# An Antibody Fv on the Strand and Helices of Spith_1087

The target is the UPF0102 protein Spith_1087 from Spirochaetaceae, a member of a family named as uncharacterized; the sequence may be one domain of it.

Target sequence: MNRRAQGARGEEQAVSYLLAEGYRILERNFTGSAGEVDIIAVRGRTLVFVEVKSWKGFGMSDLEYALSPRKKERIVRTAREFLLRGGFDEERFDIRFDVVFIGRSGEVRHIPAAFDGTEDGTDCSGD

The binder is an antibody Fv, with its heavy-chain variable domain written HC and its light-chain variable domain LC. Both are numbered sequentially along the chains as shown.

Starting design: VH: QVQLKESGPDLVQPSQTLSLTCTVSGFSLTKYTVHWVRQPPGKGLEWVGTLHSVGVPFYNSALKSRLSISRDTSKNQVFLKLSSLETEDTAMYYCTRSIEGIFKDHGMDYWGQGTSVTVSS VL: DIQMTQTTSSLSASLGDRVTFSCRASQDVLGFLNWYQQKPDGTVKLLIFYAKNLESGVPSRFSGSGSGTDYSLTIANLEQEDFATYFCQQSLDNPWTFGSGTKLEIK

Structure prediction before any mutation:
């Protein structure tokens, strides 16, 4: 199975889930200098940066370890680039970082606020 | 060239089902979202519904019990079906597109010319 | 539903004038506000997206502004081709809703 095709189908399943939950999709695969964010979405006043992960299906590992501190840092820095480039008024939005897991059969597990945006470049971040 | 063109009957009777087709060219239905918007005579624009590029439809809550939006990506077509027609459904019907991406063109950037539908006896 | 109000149904102005169209939302739309031009033949064109961003190919005499519930479209140096009806539209929440439109008449 082509990894790009597999990842693209998982991302589409995450998009469909978010749309059904009332989110509007602002960007997909936004690339900045620090990294990439898979899905950027909004609902109400909350602006959400979403990482999509495939669920491996090996029983429960602690899901809090799905993202490395380095990956979280790259996501946060990329989100800052998005906000600056888009001219978003950060005073008017609540910023949230989520993970969406997609299972082999299309199961969706959404982890809202999976990590804190204070992890944007320090090794002492509160992940 | 990006184009959208609406087609369907121009005169229908109350209680019948309206079937409209939006034929697109110059872009992929799997990359762009298509919307239906209508304008009753002498009135403003009303969003009818949307078919998102991933294939998920959304409907105006006032119409959703009578409304179905679907597509055939191989034929570059988006379909609108509106059942149990009322005279208030008389309008110009437009299809239009959008894409996700705050740094790309946003909103409904290309519109069809519209097709006029009259619901009367 | 978020209601979009354009209280002025028509405006009259002369060529070369500066005109401003107003649009009010019933609740904060967080800048998710678009402006459209509809020509007399019914053709519709996007002018402004996300409150203030000019769509590609739209002349720089058009500009958008506002935040929260109050938004405006301004045309500087009005030209003959600007004779049209102007609609605002919020794209924050379903259903996406339009204002009733303001017709610009050149006199």
């Amino acid at each position: 199975m082509n990894r790009r095709a597999q990842g693209a189908r998982g991302e589409e399943q995450a998009v469909s889930y978010l749309l059904a939950e009332g989110y509007r999709i602002l960007e997909r695969n936004f690339t900045g200098s620090a990294g990439e964010v898979d899905i950027i979405a909004v609902r109400g006043r909350t602006l959400v940066f979403v990482e999509v992960k495939s669920w491996k299906g090996f029983g429960m590992s602690d899901l809090e370890y799905a993202l490395s501190p380095r990956k979280k840092e790259r996501i946060v820095r990329t989100a800052r680039e998005f906000l600056l480039r888009g001219g978003f008024d950060e005073e008017r939005f609540d910023i949230r970082f989520d993970v969406v897991f997609i299972g082999r059969s299309g199961e969706v597990r959404h982890i809202p606020a999976a990590f804190d945006g204070t992890e944007d470049g320090t090794d002492c971040s509160g992940d | 060239q990006v184009q959208l063109k609406e087609s369907g009957p121009d005169l229908v009777q109350p209680s019948q089902t309206l079937s409209l087709t939006c034929t697109v060219s110059g872009f992929s239905l799997t990359k762009y979202t298509v919307h239906w918007v209508r304008q009753p005579p002498g009135k403003g624009l009303e969003w009818v519904g949307t078919l998102h590029s991933v294939g998920v439809p959304f409907y105006n809550s006032a119409l959703k019990s009578r409304l179905s939006i679907s597509r055939d990506t191989s034929k570059n077509q988006v379909f609108l079906k509106l059942s149990s027609l009322e005279t208030e459904d008389t309008a110009m019907y437009y299809c239009t597109r959008s894409i996700e991406g705050i740094f790309k063109d946003h909103g409904m950037d290309y519109w069809g010319q519209g097709t006029s539908v009259t619901v009367s006896s | 539903d978020i209601q979009m109000t354009q209280t002025t149904s028509s405006l009259s102005a002369s060529l070369g004038d500066r005109v401003t169209f107003s649009c009010r939302a019933s609740q904060d739309v967080l800048g998710f506000l678009n402006w459209y031009q509809q020509k007399p033949d019914g053709t519709v064109k996007l002018l402004i997206f996300y409150a203030k961003n000019l769509e590609s190919g739209v002349p720089s005499r058009f500009s958008g502004s506002g935040s929260g519930t109050d938004y405006s479209l301004t045309i500087a140096n009005l030209e003959q081709e600007d004779f049209a009806t102007y609609f605002c539209q919020q794209s924050l929440d379903n259903p996406w809703t339009f204002g009733s439109g303001t017709k610009l008449e050149i006199k």

The target's site is a strand, Arg24 to Arg28, flanked by helices and loops. One helix offers Glu12, Val15, Ser16 and Leu19; Phe82, Arg85, Gly86, Phe88, Arg92 and Phe93 line the other side. The surface is thus largely nonpolar, with arginines around it. In the starting model, HC CDR-H2 covers the first helix, CDR-H3 runs along the strand, and the LC loops reach the arginines and phenylalanines.

Every structure here is a model, and every effect on binding is a computational judgment of how good the modelled interface looks, not a measurement. Each trial is compared with the current lead, the best design so far.

## CDR-H3 along the strand

Trial 1 combines HC G101Y + LC L30Q, and is computed to be highly unfavorable; the lead is unchanged. In the lead, HC Gly101 shares a backbone-to-backbone hydrogen bond with target Leu26, while LC Leu30, in CDR-L1, packs against target Arg45 and Phe93. With both mutations, neither residue has a reliably modelled position. Glutamine's polar side chain may suit the ring of Phe93 less well than leucine does, but the two mutations are not separated.

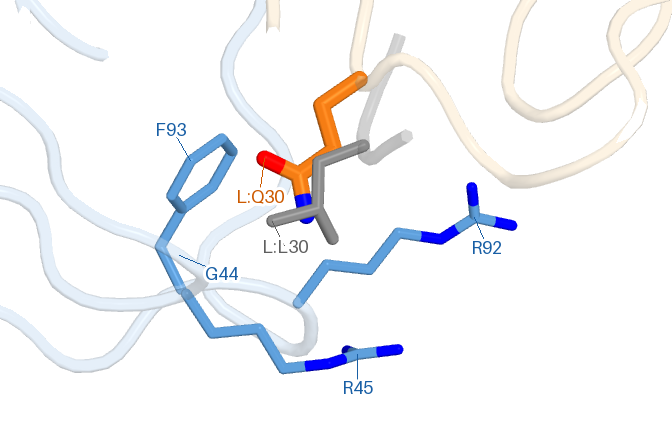
LC L30Q near target Gly44, Arg45, Arg92 and Phe93, with the old side chain gray, the new one orange and the target blue. These views use one predicted model apiece and draw its polar contacts as dashes; the text counts only contacts that most of the models share.

Trial 2 pairs HC G101R + HC I102F. This double mutant is superior by the score and becomes the current lead. HC Arg101 loses the backbone hydrogen bond to Leu26 and has only marginal contact with Leu26 and Glu27. HC Phe102 keeps the backbone hydrogen bonds of Ile102 to Leu26 and Glu27, still packs on Phe82 and Phe88, and adds packing on Leu26. The larger aromatic side chain probably covers more of this nonpolar patch, though the trial cannot give either mutation sole credit.

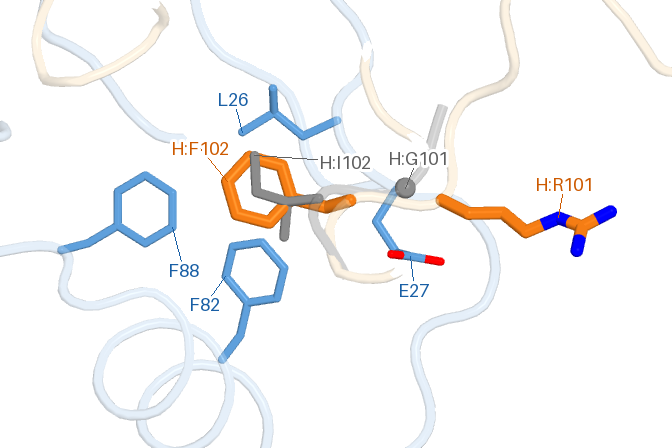
HC G101R and HC I102F beside target Leu26, Glu27, Phe82 and Phe88.

## CDR-L1 and CDR-L3 over the arginines

Trial 3 tests LC L30V + LC F32H, for which predicted affinity is far lower, so the lead stays. Before the change, LC Leu30 packs on target Arg45, Arg92 and Phe93, and LC Phe32 on Leu26 and Phe93. Afterwards the model places neither residue with confidence. Histidine is more polar than phenylalanine, which may fit poorly between Leu26 and Phe93; valine's share in the loss is unknown.

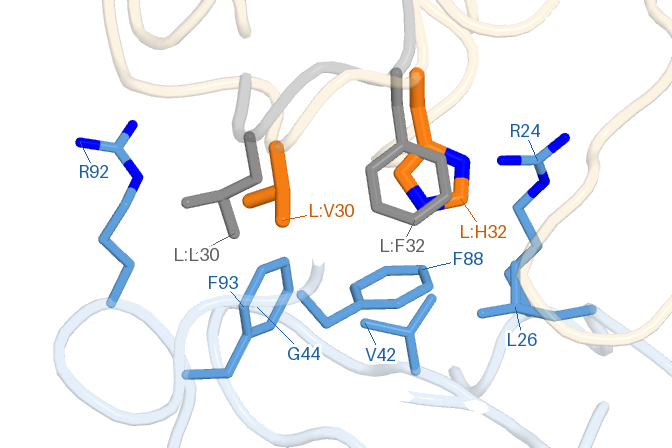
LC L30V and LC F32H, laid onto the earlier design's pose, near target Arg24, Leu26, Val42, Gly44, Phe88, Arg92 and Phe93.

With LC D28P + LC S91L, trial 4 is predicted to destabilize the complex, and the lead is kept. LC Asp28 forms a salt bridge with target Arg92, and LC Pro28 has no lasting contact in its place. LC Leu91 retains the backbone hydrogen bond to Arg24 and packs on it, but the side-chain hydrogen bond of Ser91 is gone. HC Glu100 gains packing on Glu27. A likely reason for the decline is that two arginines each lose a charged or polar partner.

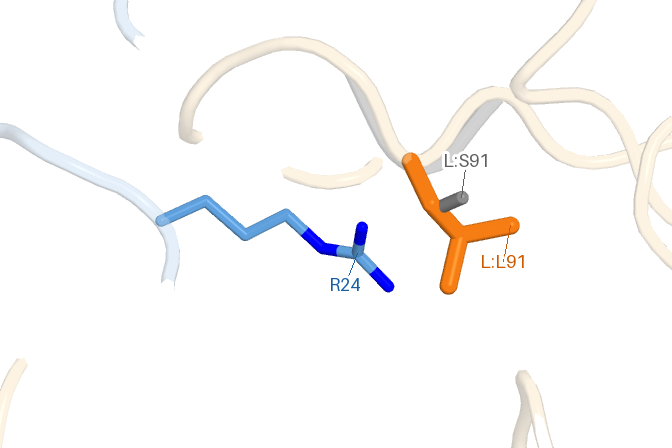
LC S91L beside target Arg24.

## CDR-H2 on the helix

In trial 5, HC V56P + LC L30V is inferior by a wide margin, and is not carried forward. HC Val56 lies in CDR-H2 and packs on target Ser16 and Leu19; LC Leu30 has the contacts described in trial 3. Neither replacement is confidently placed. Both new residues are nonpolar, so lost polarity is no explanation; valine's smaller size at LC position 30 may matter, but proline's effect cannot be told apart from it.

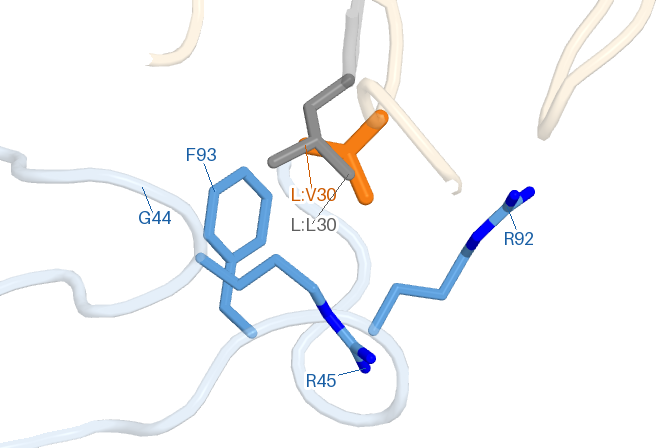
LC L30V near target Gly44, Arg45, Arg92 and Phe93.

Trial 6 joins HC V56I + LC D28L, and the modelled interface deteriorates, leaving the lead in place. HC Ile56 packs on Ser16 and Leu19 just as Val56 does. LC Leu28, however, gives up the salt bridge and merely grazes Arg92, while LC Ser91 loses its side-chain hydrogen bond to Arg24. The missing negative charge opposite Arg92 is the more plausible cause.

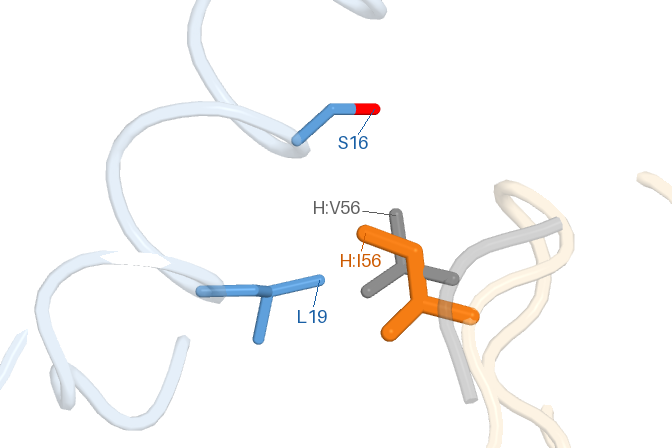
HC V56I against target Ser16 and Leu19.

## CDR-H3 and CDR-L3 around Arg24

Trial 7 introduces HC F103L + LC S91D, a pair predicted to stabilize the complex, and it becomes the current lead. HC Leu103 keeps the packing of Phe103 on target Phe30, Phe82 and Arg85 but gives up Gly86. LC Asp91 keeps the backbone hydrogen bond to Arg24, packs on it and adds a salt bridge; LC Trp96 now packs on Arg24 too. Opposite charges offer a simple reason for the gain, although the contribution of HC Leu103 is not isolated.

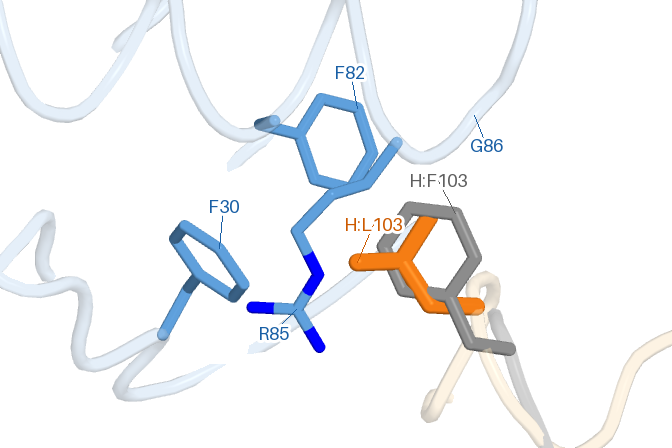
HC F103L near target Phe30, Phe82, Arg85 and Gly86.

For trial 8, HC E100P + LC D91S, the computed effect is strongly unfavorable, and the lead holds. HC Glu100 packs on target Ile25, and LC Asp91 holds Arg24; neither replacement is placed with any certainty. Serine removes the charge that faces Arg24. Yet serine occupied this position in earlier leads, so it seems unlikely to account for so large a drop alone, and HC Pro100 falls under suspicion without being proven responsible.

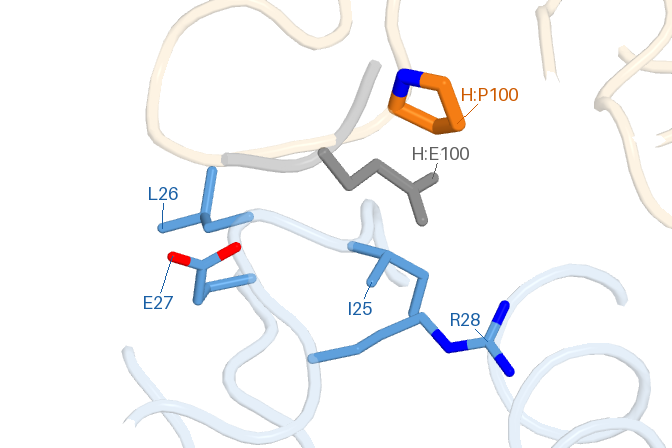
HC E100P beside target Ile25, Leu26, Glu27 and Arg28.

Trial 9 brings in HC V56Y + LC L92Y and leaves predicted affinity essentially level; the lead remains. HC Tyr56 still packs on Leu19 but exchanges Ser16 for Ala20. LC Tyr92 packs on Gly44, where Leu92 has only slight contact with Val42 and Gly44, while LC Trp96 loses its packing on Arg24. These small gains and losses may simply offset one another.

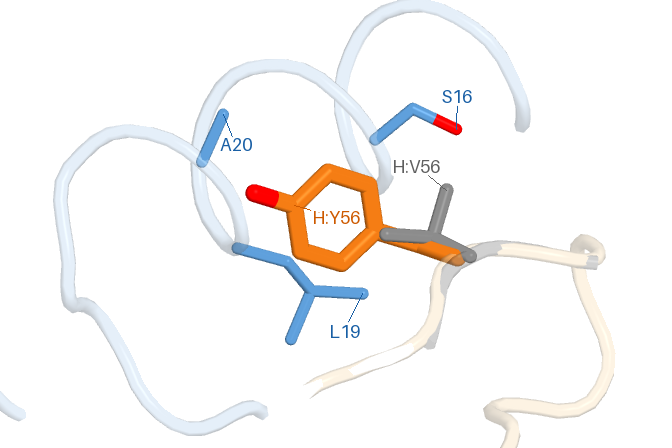
HC V56Y near target Ser16, Leu19 and Ala20.

## The turn of CDR-H3

Trial 10 carries HC E100D + HC D105S; the modelled interface improves, and this design becomes the current lead. HC Asp100 packs on Ile25 as Glu100 does, and HC position 105 has no steady target contact before or after. The differences appear nearby: HC Arg101 gains a backbone-to-backbone hydrogen bond with Leu26, HC Leu103 a backbone hydrogen bond to Glu27, and HC His106 packing on Arg24. Aspartate's shorter side chain may let the loop settle closer to the strand, but the two mutations are not separated.

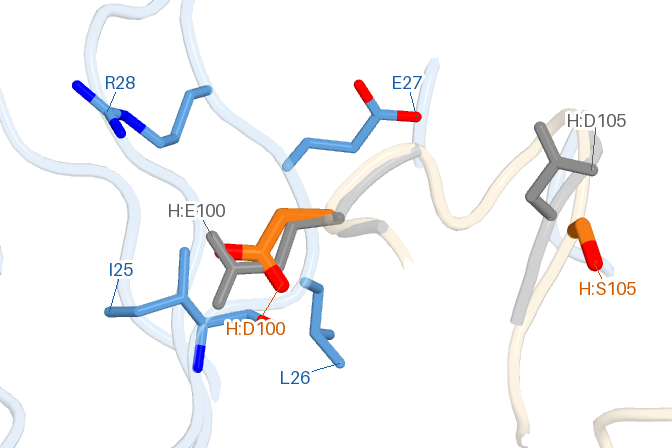
HC E100D and HC D105S near target Ile25, Leu26, Glu27 and Arg28.

Trial 11, with HC H106N + LC V29I, is far inferior by the score and is set aside. HC Asn106 still packs on Arg24, and LC position 29 has no steady target contact with either residue. What disappears is the packing of LC Leu92 on Gly44 and of LC Trp96 on Arg24. These losses look too modest to explain so large a decline.

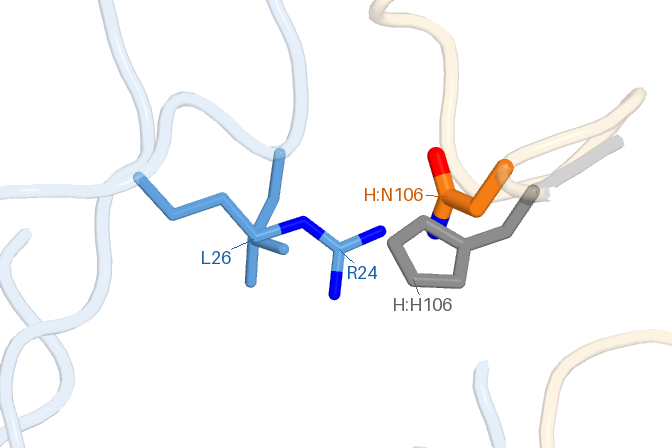
HC H106N beside target Arg24 and Leu26.

## CDR-H3 with the CDR-L1 rim

Trial 12 puts HC D100N + LC L30M into the lead, and is predicted to destabilize the complex severely; the lead is retained. HC Asp100 packs on Ile25, and LC Leu30 on Arg45 and Phe93. Neither new residue has a dependable position. Asparagine lacks aspartate's charge, but no charged partner is seen at this position, so the contacts leave the result unexplained.

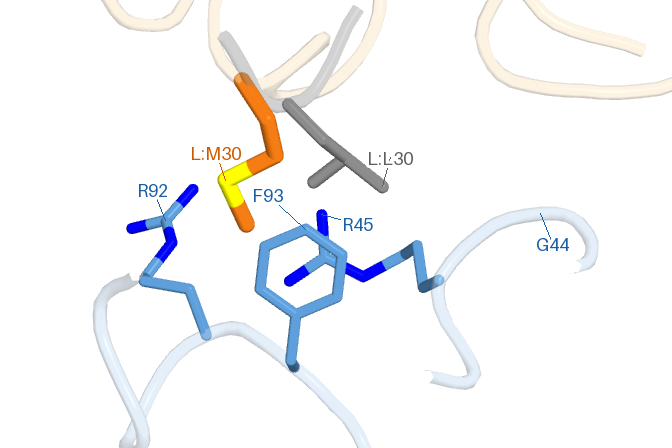
LC L30M near target Gly44, Arg45, Arg92 and Phe93.

Trial 13 makes HC D100P + HC L103F, and predicted affinity is again much lower than that of the lead, which stands. HC Asp100 loses its modelled packing on Ile25; HC Leu103 loses its backbone hydrogen bond to Glu27 and its packing on Phe30, Phe82 and Arg85. Because phenylalanine sat at position 103 in earlier leads, its size alone is a doubtful culprit. Proline at position 100 is common to this trial and trial 8.

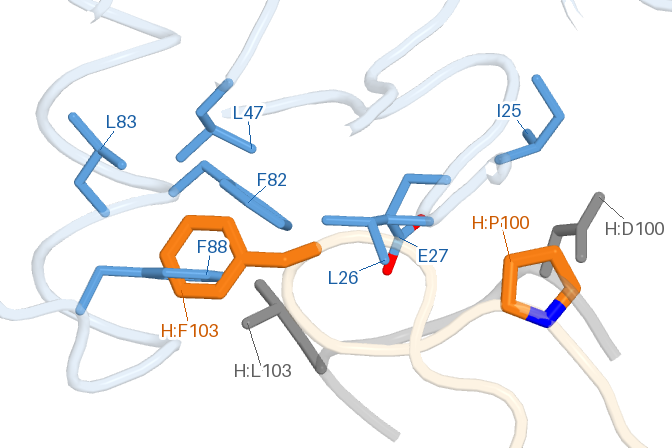
HC D100P and HC L103F, laid onto the earlier design's pose, near target Ile25, Leu26, Glu27, Leu47, Phe82, Leu83 and Phe88.

## Outer positions and the nonpolar center

Trial 14 changes HC K104S + LC E55D, with a computed effect close to neutral, and the lead is not replaced. Neither position has steady contact with the target before or after, which fits the flat result. The only listed loss is the packing of LC Leu92 on Gly44.

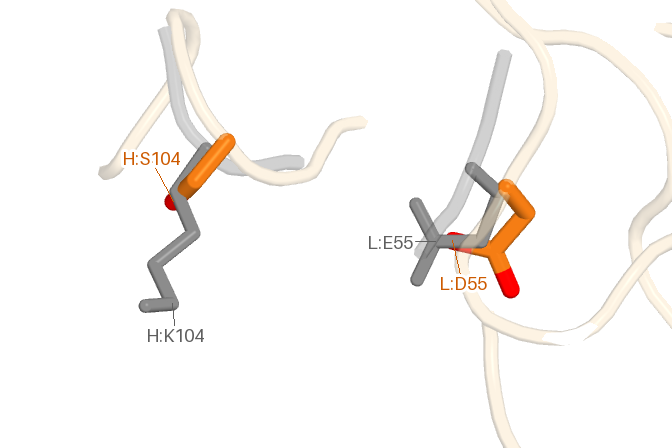
HC K104S and LC E55D, with no target residue close enough to be drawn.

Trial 15 sets HC F102Y + LC L30I against the lead and is computed to be highly unfavorable, so nothing is carried forward. HC Tyr102 keeps every contact of Phe102, packs on Gly86 as well, and adds a side-chain hydrogen bond to the backbone of Gly86. LC Ile30 still packs on Arg45 and Phe93. The one listed loss is the HC Arg101 backbone hydrogen bond with Leu26. Tyrosine's added polarity may be unwelcome among Leu26, Phe82 and Phe88, but the contacts do not account for the size of the drop.

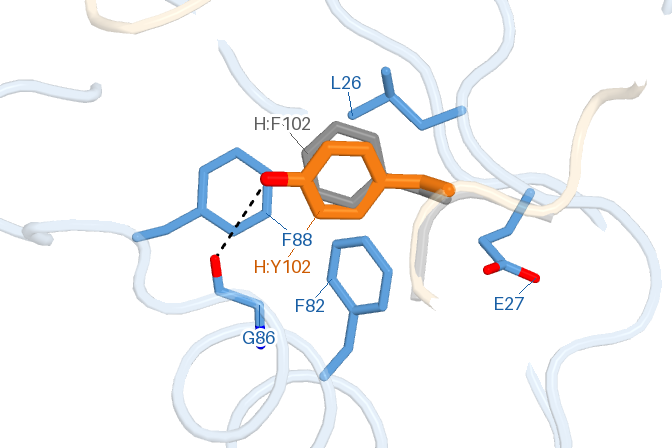
HC F102Y near target Leu26, Glu27, Phe82, Gly86 and Phe88.

Trial 16 combines HC F102L + LC Y50K, is far inferior by the score, and leaves the lead as it was. HC Leu102 packs only on Leu26, and its backbone hydrogen bond moves to Ile25. LC Lys50 loses Tyr50's packing on Phe88. The whole pose shifts: HC Val54 trades Glu12 for Ser16, HC Leu103 gains Leu26, and the contacts of HC Asp100 with Ile25 and HC Arg101 with Leu26 vanish. Phe88 loses two aromatic neighbors at once, a plausible part of the cause.

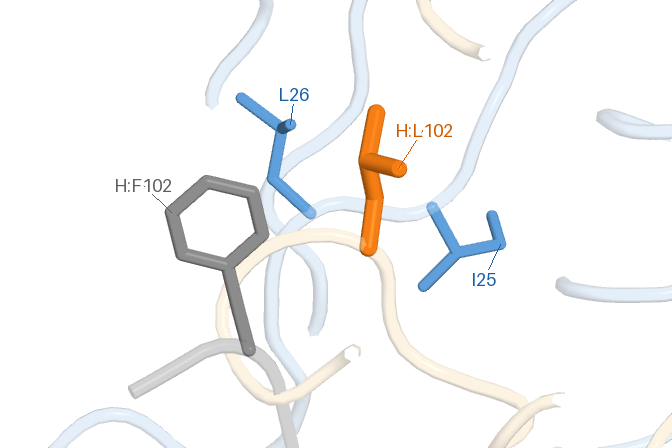
HC F102L, with the old binder laid onto the new pose, near target Ile25 and Leu26.

## The best design and what the site wants

The best design is the lead from trial 10. It carries HC E100D, G101R, I102F, F103L and D105S, plus LC S91D, and its predicted affinity is far higher than that of the start.

Final design: VH: QVQLKESGPDLVQPSQTLSLTCTVSGFSLTKYTVHWVRQPPGKGLEWVGTLHSVGVPFYNSALKSRLSISRDTSKNQVFLKLSSLETEDTAMYYCTRSIDRFLKSHGMDYWGQGTSVTVSS VL: DIQMTQTTSSLSASLGDRVTFSCRASQDVLGFLNWYQQKPDGTVKLLIFYAKNLESGVPSRFSGSGSGTDYSLTIANLEQEDFATYFCQQDLDNPWTFGSGTKLEIK

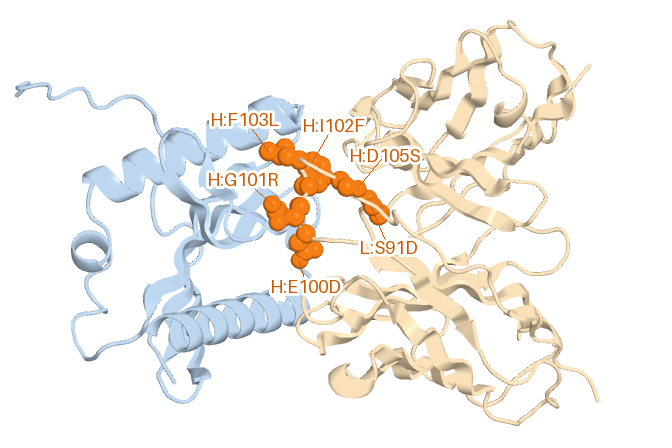
The whole final complex, target pale blue and binder pale orange, with the side chains that differ from the start as orange spheres.

The predictions favor a CDR-H3 that follows the target strand through backbone hydrogen bonds to Leu26 and Glu27. At HC position 102 they favor phenylalanine, nonpolar and aromatic, over Leu26, Phe82 and Phe88; tyrosine and leucine both appear in much weaker designs, each with a second mutation. HC position 103 suits a nonpolar side chain, and leucine is part of the best design. At HC position 100, aspartate is favored, while proline is best avoided, having appeared in two steep declines.

The arginines call for negative charge: LC Asp28 for Arg92 and LC Asp91 for Arg24. Replacing Asp28 with proline or leucine accompanies a loss both times. LC Leu30 is best left alone, since glutamine, valine, methionine and isoleucine all occur in far weaker designs, though never as the only change. LC Phe32 and Tyr50 likewise merit keeping as aromatic contacts, on the evidence of one paired trial each.

HC position 56 is more forgiving of isoleucine or tyrosine, but neither brings a gain, and proline there is a risk. Positions without target contact, such as HC Lys104 and LC Glu55, offer little leverage.